# Substitutions in a nanobody against a KH domain protein

The target is a KH type-2 domain-containing protein from Candidatus Woesebacteria: MKDFLDFMLKNIISDGYEIEEVEEEGRLNLNVSVDKDKVGLVIGKGGRIIQAIQDLVRVKARLENKFVYVNVKER

The starting binder is a 117-residue nanobody (VHH): QVQLVESGGGLVQAGDSLRLSCAASGRTSGLVEIGWFRQAPGKERERVASILTRSGIIDYADSVKGRFTISRDNAKRTLYLQMNTLKPEDTAVYYCAAQDNYGKVYWGQGTQVTVSS

Modelled complex:
């Protein structure tokens, strides 16, 4: 899942982020640390970009035995 | 909060059918994924079938394709799993599960399905 998310983020902000993949009970977390000046680009107006990213990640992960979620934080 | 309650499990013979129901209550309008998982003794929990609520995309585990059908009735806030041509390998605790748009996962308590040969 990390490589798929990395592909999407490279096309939105090119760089200024790191992705960590962390599994917890029934949920795969994709933890994205984003430079302060780029967080707004990842989230998008009204959360529209991050919501689209979540939707695409869920489509890609449908063969996984876990739920998936993308967490975004400022670094 | 969302609460999920499964029903319809039981003991059946190979070849039989069962229909599982999952009643959802609470703030269900924010759910982005709903589905069925199962766990057999000594095995990891596995996805059986799921619906992505925004797109309507449905997915099934390879082991149940053609035999199981997931469906939902939004007016009744109920998720269904029609299980046909049951096999002993389908014996497990079946869980209804959902994820909201904040990433929180909700699990039901599970219903036992036992398929004897």
């Amino acid at each position: 899942m990390k490589d798929f998310l990395d592909f999407m983020l490279k096309n939105i902000i090119s760089d200024g982020y790191e992705i960590e993949e962390v599994e917890e009970e029934g949920r795969l977390n994709l933890n994205v640390s984003v430079d302060k000046d780029k967080v707004g680009l990842v989230i998008g107006k009204g959360g529209r970009i991050i919501q689209a990213i979540q939707d695409l990640v869920r489509v890609k992960a449908r063969l996984e035995n876990k739920f998936v979620y993308v967490n975004v934080k400022e670094r | 909060q969302v609460q999920l309650v499964e029903s319809g499990g039981g003991l059946v013979q190979a070849g039989d059918s069962l229909r599982l129901s999952c009643a959802a209550s609470g703030r269900t309008s924010g759910l982005v994924e709903i589905g069925w998982f199962r766990q057999a003794p000594g095995k990891e929990r596995e996805r059986v079938a799921s619906i992505l609520t925004r797109s309507g995309i449905i997915d099934y585990a390879d082991s149940v394709k053609g035999r199981f059908t997931i469906s939902r009735d939004n007016a009744k806030r109920t998720l269904y799993l029609q299980m046909n041509t049951l096999k002993p390998e389908d014996t497990a605790v079946y869980y209804c599960a959902a994820q909201d748009n904040y990433g929180k996962v909700y699990w039901g308590q599970g219903t036992q399905v036992t398929v004897s040969s």

The site spans a helical face of the target (Gln51, Asp55, Arg58, Val59), a loop (Arg62 to Asn65) and strand residues (Arg27, Phe67, Val68, Tyr69). The binder's CDR2 meets the helix and loop, while CDR1, CDR3 and framework residues gather around target Phe67. Numbering is sequential along each chain and follows no antibody scheme.

All structures and outcomes here are computed, and none has been measured experimentally. Each trial modifies the best design so far and is compared with it.

## Trial 1: D59Y+G103V

Q: Binder Asp59 forms a salt bridge with target Arg62, and the backbone of binder Gly103 hydrogen-bonds to target Arg27. Does D59Y+G103V weaken or strengthen the predicted association?

A: It weakens it greatly, and the starting design stays. The variant has no reliable modelled placement, and the effects of the two substitutions cannot be separated.

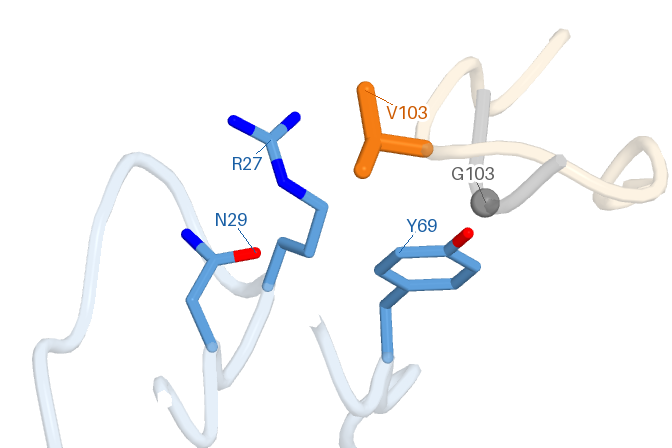
G103V near target Arg27, Asn29 and Tyr69, with the old side chain gray, the new one orange and target residues blue. Throughout, dashed lines are the polar contacts of just the one model drawn; the text goes by what most predictions agree on, which may be fewer bonds.

## Trial 2: E33D

Q: Binder Glu33, in CDR1, rests against target Phe67. Is E33D expected to make the binder stick better?

A: Yes, predicted binding improves, and E33D is carried forward. Asp33 keeps that contact, and binder Phe37 now meets target Asn65, although binder Arg47 loses a hydrogen bond to the target's Glu64 backbone. The shorter side chain may fit better beside the ring while retaining its charge.

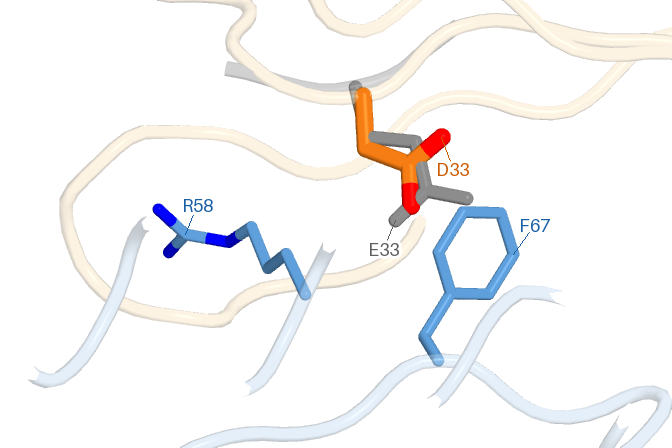
E33D beside target Arg58 and Phe67.

## Trial 3: D100E+Y102D

Q: In the binder's CDR3, Asp100 grazes target Arg58 and Tyr102 grazes target Tyr69. Is D100E+Y102D predicted to be affinity-enhancing, affinity-reducing or affinity-neutral?

A: Affinity-enhancing, and both substitutions are kept. Glu100 remains peripheral, but the Asp102 backbone hydrogen-bonds to target Tyr69. Among other shifts, binder Gln99 gains a hydrogen bond to target Arg58, and binder Ile57 reaches target Val59. CDR3 may sit better, though neither substitution can take sole credit.

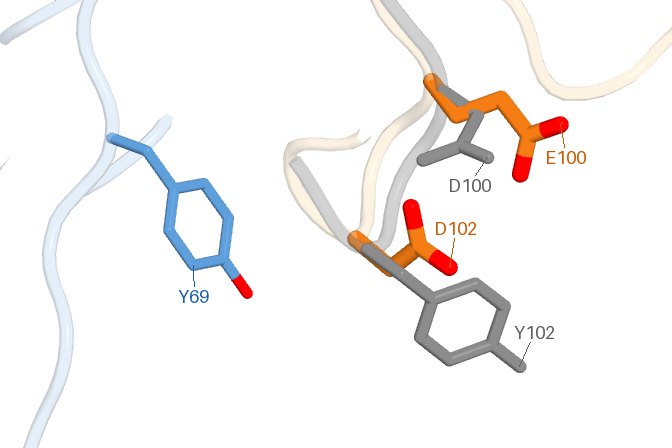
D100E+Y102D with target Tyr69.

## Trial 4: G30S

Q: Binder Gly30, in CDR1, has no lasting contact with the target. Does G30S weaken or strengthen the modelled association?

A: It does neither, so Gly30 stays. Serine also makes no consistent contact, which probably explains why its added hydroxyl matters little.

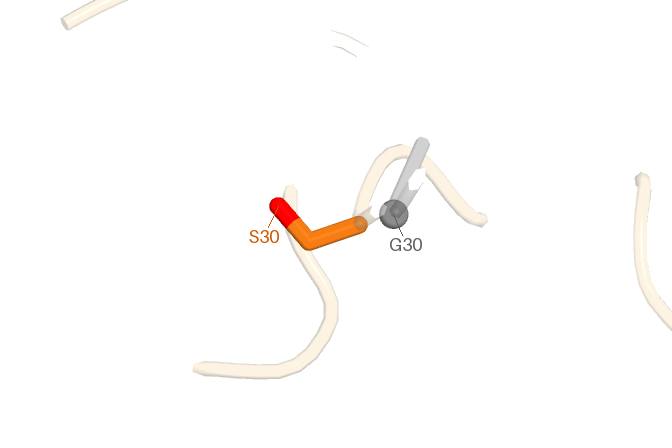
G30S, with no target residue close enough to draw.

## Trial 5: A97M+N101T

Q: Binder Ala97 lies against target Phe67, and binder Asn101 hydrogen-bonds to target Gln51 and Arg58. Would you expect A97M+N101T to improve binding?

A: No, predicted binding is far worse, with no dependable bound arrangement, and the pair is dropped. Methionine might crowd the target's ring, or threonine might fail to replace the amide's hydrogen bonds.

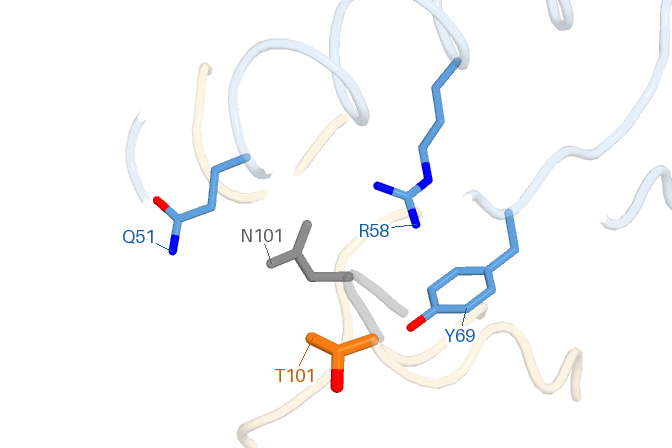
N101T with target Gln51, Arg58 and Tyr69.

## Trial 6: L52S+V105A

Q: Binder Leu52 covers target Arg58 and Val59, while binder Val105 contacts target Arg27 and Phe67. How would you categorise the predicted effect of L52S+V105A on affinity?

A: Strongly affinity-reducing, so neither is kept. The binder cannot be placed with confidence. Both substitutions remove nonpolar surface, a plausible cause, but their separate costs are unknown.

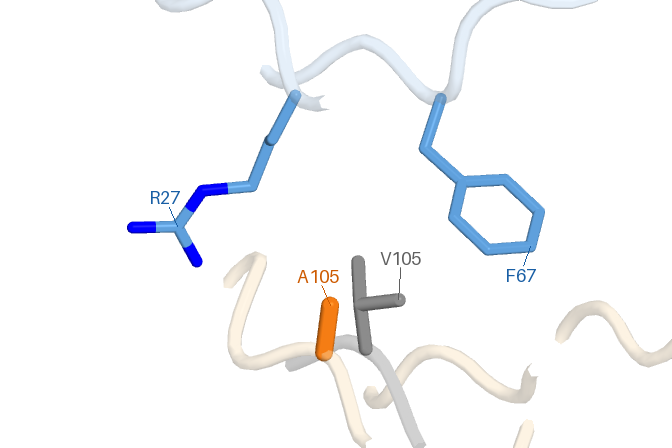
V105A beside target Arg27 and Phe67.

## Trial 7: A97S+D102Y

Q: Binder Ala97 touches target Phe67, and binder Asp102 bonds through its backbone to target Tyr69. Does A97S+D102Y weaken or strengthen the computed association?

A: It weakens it sharply, leaving no trustworthy complex, and is discarded. Serine puts a polar group at a nonpolar contact, and restoring tyrosine may unsettle CDR3. Either could be responsible.

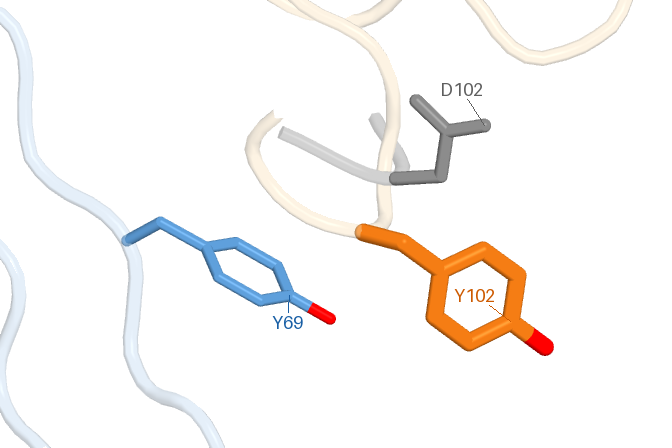
D102Y beside target Tyr69.

## Trial 8: D33R

Q: Binder Asp33 sits against target Phe67. In your view, does D33R give better predicted binding?

A: No, it makes it much worse, and Asp33 stays. No clear binding position emerges. Arginine is long and positive, so it may both crowd this spot and be repelled by the target's nearby basic residues.

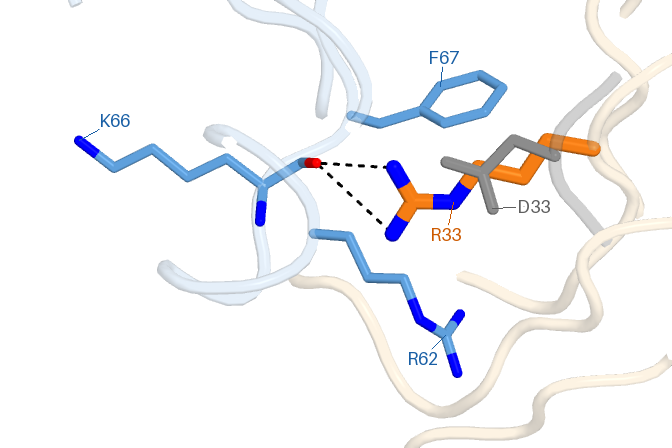
D33R with target Arg62, Lys66 and Phe67.

## Trial 9: G103I

Q: Binder Gly103, in CDR3, makes a backbone hydrogen bond to target Arg27. Does G103I enhance, reduce or preserve predicted affinity?

A: It reduces it greatly and is set aside. The variant has no convincing fit on the target. A bulky branched side chain may prevent the close backbone approach that glycine allows.

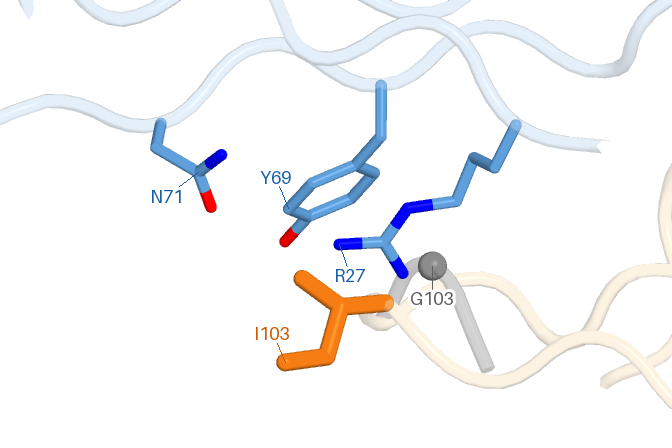
G103I laid onto the earlier design's pose, with target Arg27, Tyr69 and Asn71.

## Trial 10: D33E

Q: Binder Asp33 contacts target Phe67. Does D33E, which restores the starting residue, weaken or strengthen the predicted association?

A: It weakens it, so Asp33 remains. Glu33 still meets the ring, but binder Phe37 and Arg54 lose their packing against target Asn65 and Asp55 respectively, and binder Gln99 loses its bond to target Arg58. As in trial 2, length appears to matter even at equal charge.

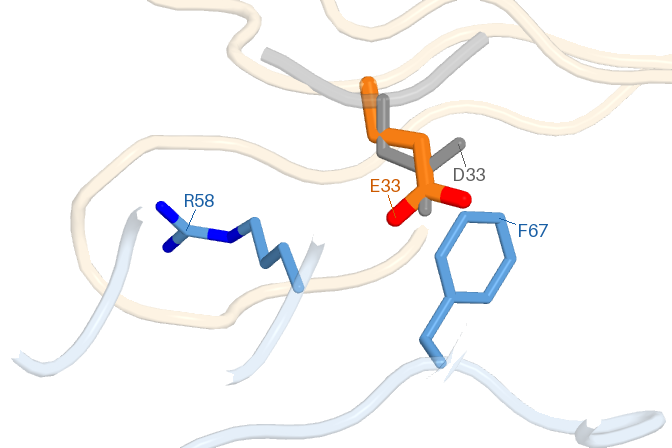
D33E beside target Arg58 and Phe67.

## Trial 11: I34L

Q: Binder Ile34, in CDR1, makes no regular contact with the target. Is I34L expected to help the binder hold on?

A: Yes, predicted binding improves, and I34L is carried forward. Leu34 does not engage the target either. Binder Arg47, however, trades hydrogen bonds to the target backbone at Glu64 and Lys66 for bonding at Arg62, and settles against target Arg62 and Leu63. Repacking within the nanobody may be responsible, an indirect effect that the contacts cannot establish.

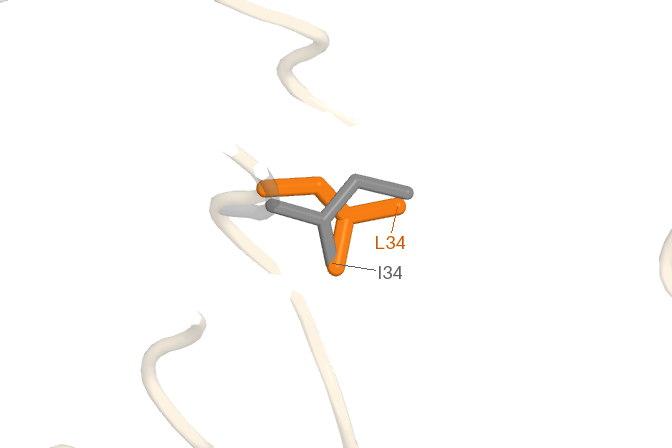
I34L, with no target residue near enough to show.

## Trial 12: V32I+L52P

Q: Binder Val32 leans on target Arg58, and binder Leu52 now lies against target Val59 and Arg62. Is V32I+L52P enhancing, reducing or neutral for computed affinity?

A: Strongly reducing, with no reliable placement, and the pair is dropped. Proline may distort CDR2 and forfeit leucine's packing, although the larger isoleucine could also contribute.

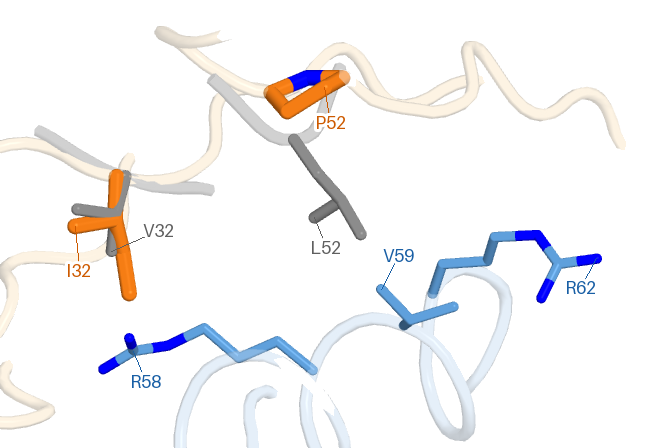
V32I+L52P laid onto the earlier design's pose, with target Arg58, Val59 and Arg62.

## Trial 13: G103P

Q: The backbone of binder Gly103 still bonds to target Arg27. Does G103P weaken or strengthen the modelled association?

A: It weakens it severely, and glycine stays. The bound arrangement becomes uncertain. Proline adds bulk and restricts the backbone, either of which could disrupt the shape of CDR3.

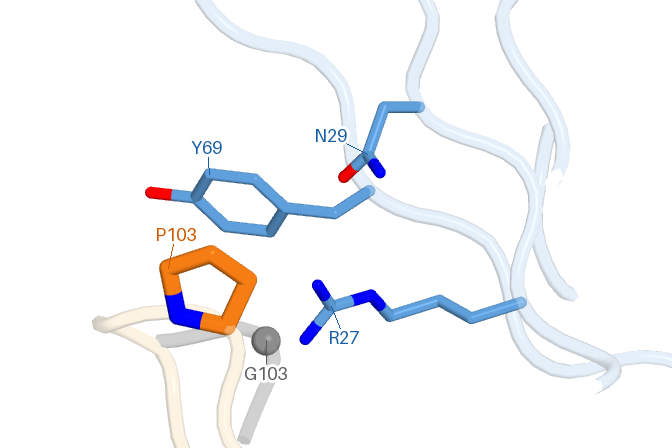
G103P with target Arg27, Asn29 and Tyr69.

## Trial 14: D102A

Q: Binder Asp102 hydrogen-bonds to target Tyr69 through its backbone. Would you expect D102A to make the binder stick better?

A: No, predicted binding is far worse, and Asp102 is retained. Ala102 only brushes target Tyr69. Binder Val32, Phe37 and Arg47 lose packing contacts, and binder Arg54 comes close to the like-charged target Arg58. The aspartate side chain may hold the loop in a shape that presents its backbone to the target.

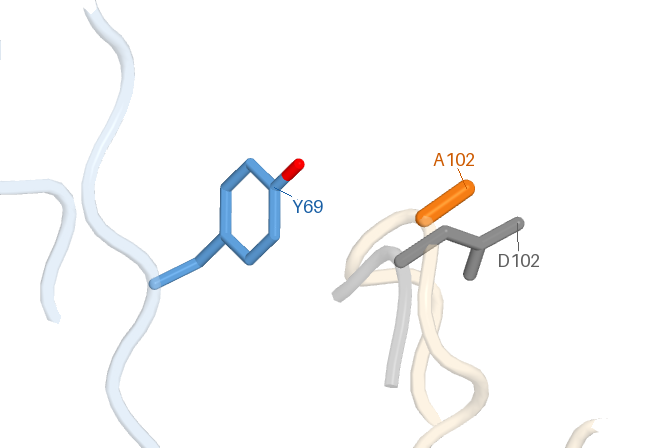
D102A beside target Tyr69.

## Trial 15: G103A

Q: G103A adds a methyl group where the binder's backbone bonds to target Arg27. Is it predicted to be affinity-enhancing, affinity-reducing or affinity-neutral?

A: Strongly affinity-reducing, and it is not kept. Even alanine leaves no credible complex. Together with isoleucine and proline, this suggests that the position lacks room for a side chain or needs backbone angles that favor glycine.

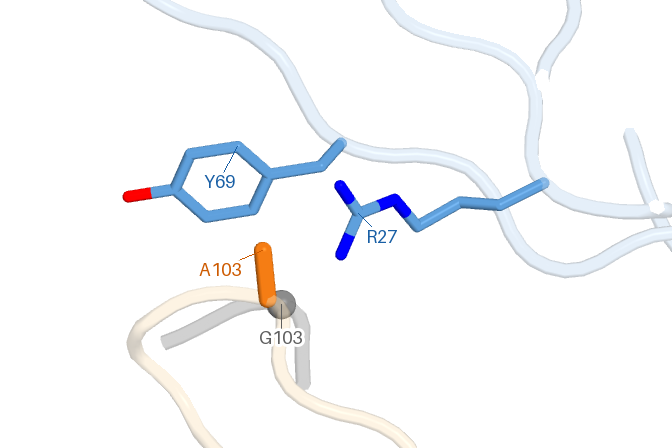
G103A with target Arg27 and Tyr69.

## Trial 16: D102E

Q: D102E lengthens binder Asp102, whose backbone bonds to target Tyr69, without changing its charge. Does it weaken or strengthen the predicted association?

A: It weakens it greatly, so Asp102 stays. Glu102 keeps the backbone bond, but hydrogen bonds disappear between binder Asn101 and target Arg58, and between binder Ser50 and the target's Arg62 backbone. Since alanine also fares badly, the loop seems to need aspartate's particular combination of carboxylate and short reach.

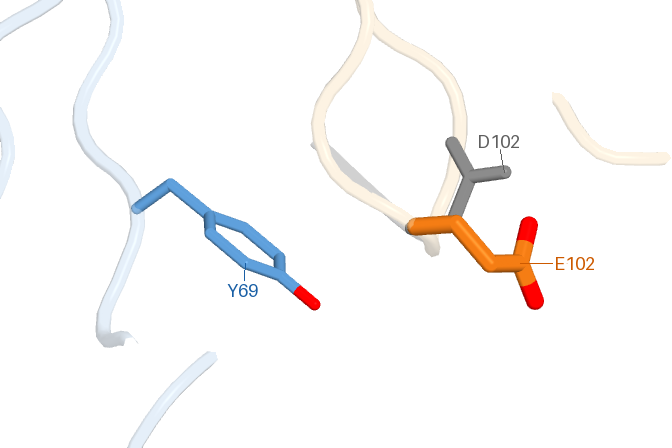
D102E beside target Tyr69.

## Trial 17: R54G+D59A

Q: Binder Arg54 touches target Gln51 and forms a salt bridge with target Asp55, while binder Asp59 pairs with target Arg62 and touches target Leu63. Does R54G+D59A improve modelled binding?

A: No, it makes it worse, and neither is adopted. Gly54 has no stable contact, while Ala59 rests against target Arg62 and Leu63 without a charge to offer. Losing the salt bridges is the likely cost, though the share of each is unknown.

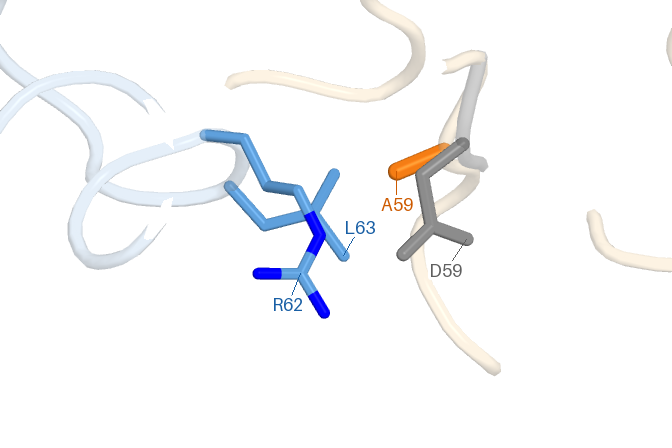
D59A with target Arg62 and Leu63.

## Trial 18: S55G+N101S

Q: Binder Ser55 skims target Val59, and binder Asn101 hydrogen-bonds to target Gln51 and Arg58. How would you categorise S55G+N101S for predicted affinity?

A: Affinity-reducing, and the pair is discarded. Gly55 makes no lasting contact, and Ser101 loses asparagine's bonds, merely grazing target Tyr69. Binder Ile57 also leaves target Val59, and binder Gln99 loses its bond to target Arg58. Serine may be too short to reach the helix, but the new glycine could contribute too.

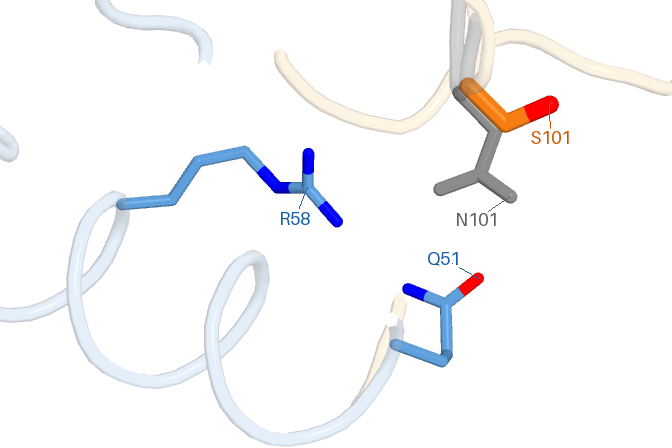
N101S with target Gln51 and Arg58.

## Trial 19: S55N

Q: Binder Ser55, in CDR2, has only a glancing contact with target Val59. Does S55N weaken or strengthen the computed association?

A: It does neither, and Ser55 stays. Asn55 touches the same residue just as lightly, suggesting that either polar side chain suits this edge of the interface.

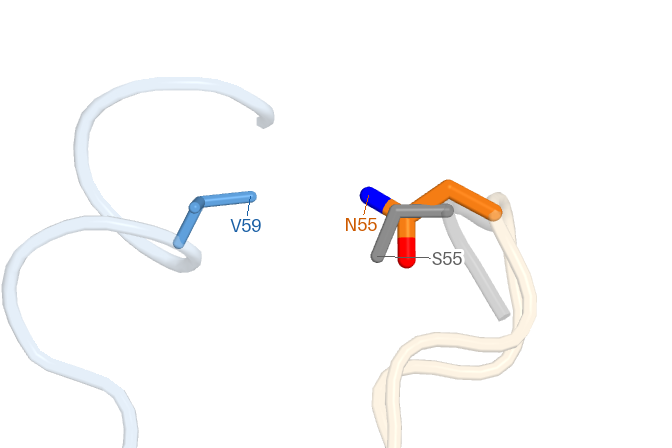
S55N beside target Val59.

## The final design: E33D+I34L+D100E+Y102D

The best design overall comes from trial 11. Its interface is confidently modelled, and its predicted binding is far better than that of the start.

Its sequence is: QVQLVESGGGLVQAGDSLRLSCAASGRTSGLVDLGWFRQAPGKERERVASILTRSGIIDYADSVKGRFTISRDNAKRTLYLQMNTLKPEDTAVYYCAAQENDGKVYWGQGTQVTVSS

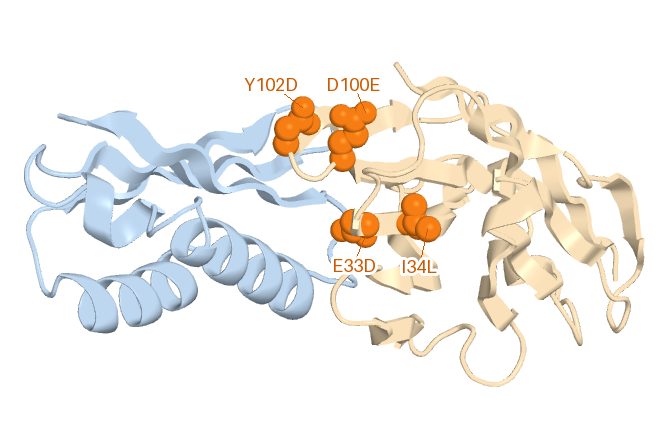
The final complex, with the target pale blue, the binder pale orange and the side chains of E33D+I34L+D100E+Y102D as orange spheres.

## What this target wants from a binder

The predictions favor a close, mostly nonpolar enclosure for target Phe67, built from binder Phe37, Ala97, Val105 and Trp107, together with Gln99 and Asp33. At position 33, short acidic aspartate is preferred to glutamate, and strongly preferred to arginine. Next door, leucine at 34 is favored over isoleucine despite making no steady contact itself.

In the binder's CDR3, the predictions favor Asp102 and Gly103, whose backbones bond to target Tyr69 and Arg27 respectively. A backbone contact does not make a residue freely replaceable: even D102E and G103A carry large predicted costs. The amides of binder Gln99 and Asn101 supply hydrogen bonds to the target helix, although Asn101 is only replaced alongside other substitutions and Gln99 is untested.

Along the target's helix and loop, the favored design combines nonpolar packing from binder Val32, Leu52 and Ile57 with complementary charges: binder Arg54 against target Asp55, and binder Asp59 against target Arg62. Support here comes from modelled contacts and paired substitutions, so individual contributions are uncertain. Binder Arg45, Arg47 and Ser50 add hydrogen bonds to the target loop.

Binder positions 30 and 55 tolerate the small polar replacements tried, without gain. The predictions argue against adding a side chain at 103, replacing aspartate at 33 or 102, and stripping away the nonpolar contacts or CDR2's salt bridges.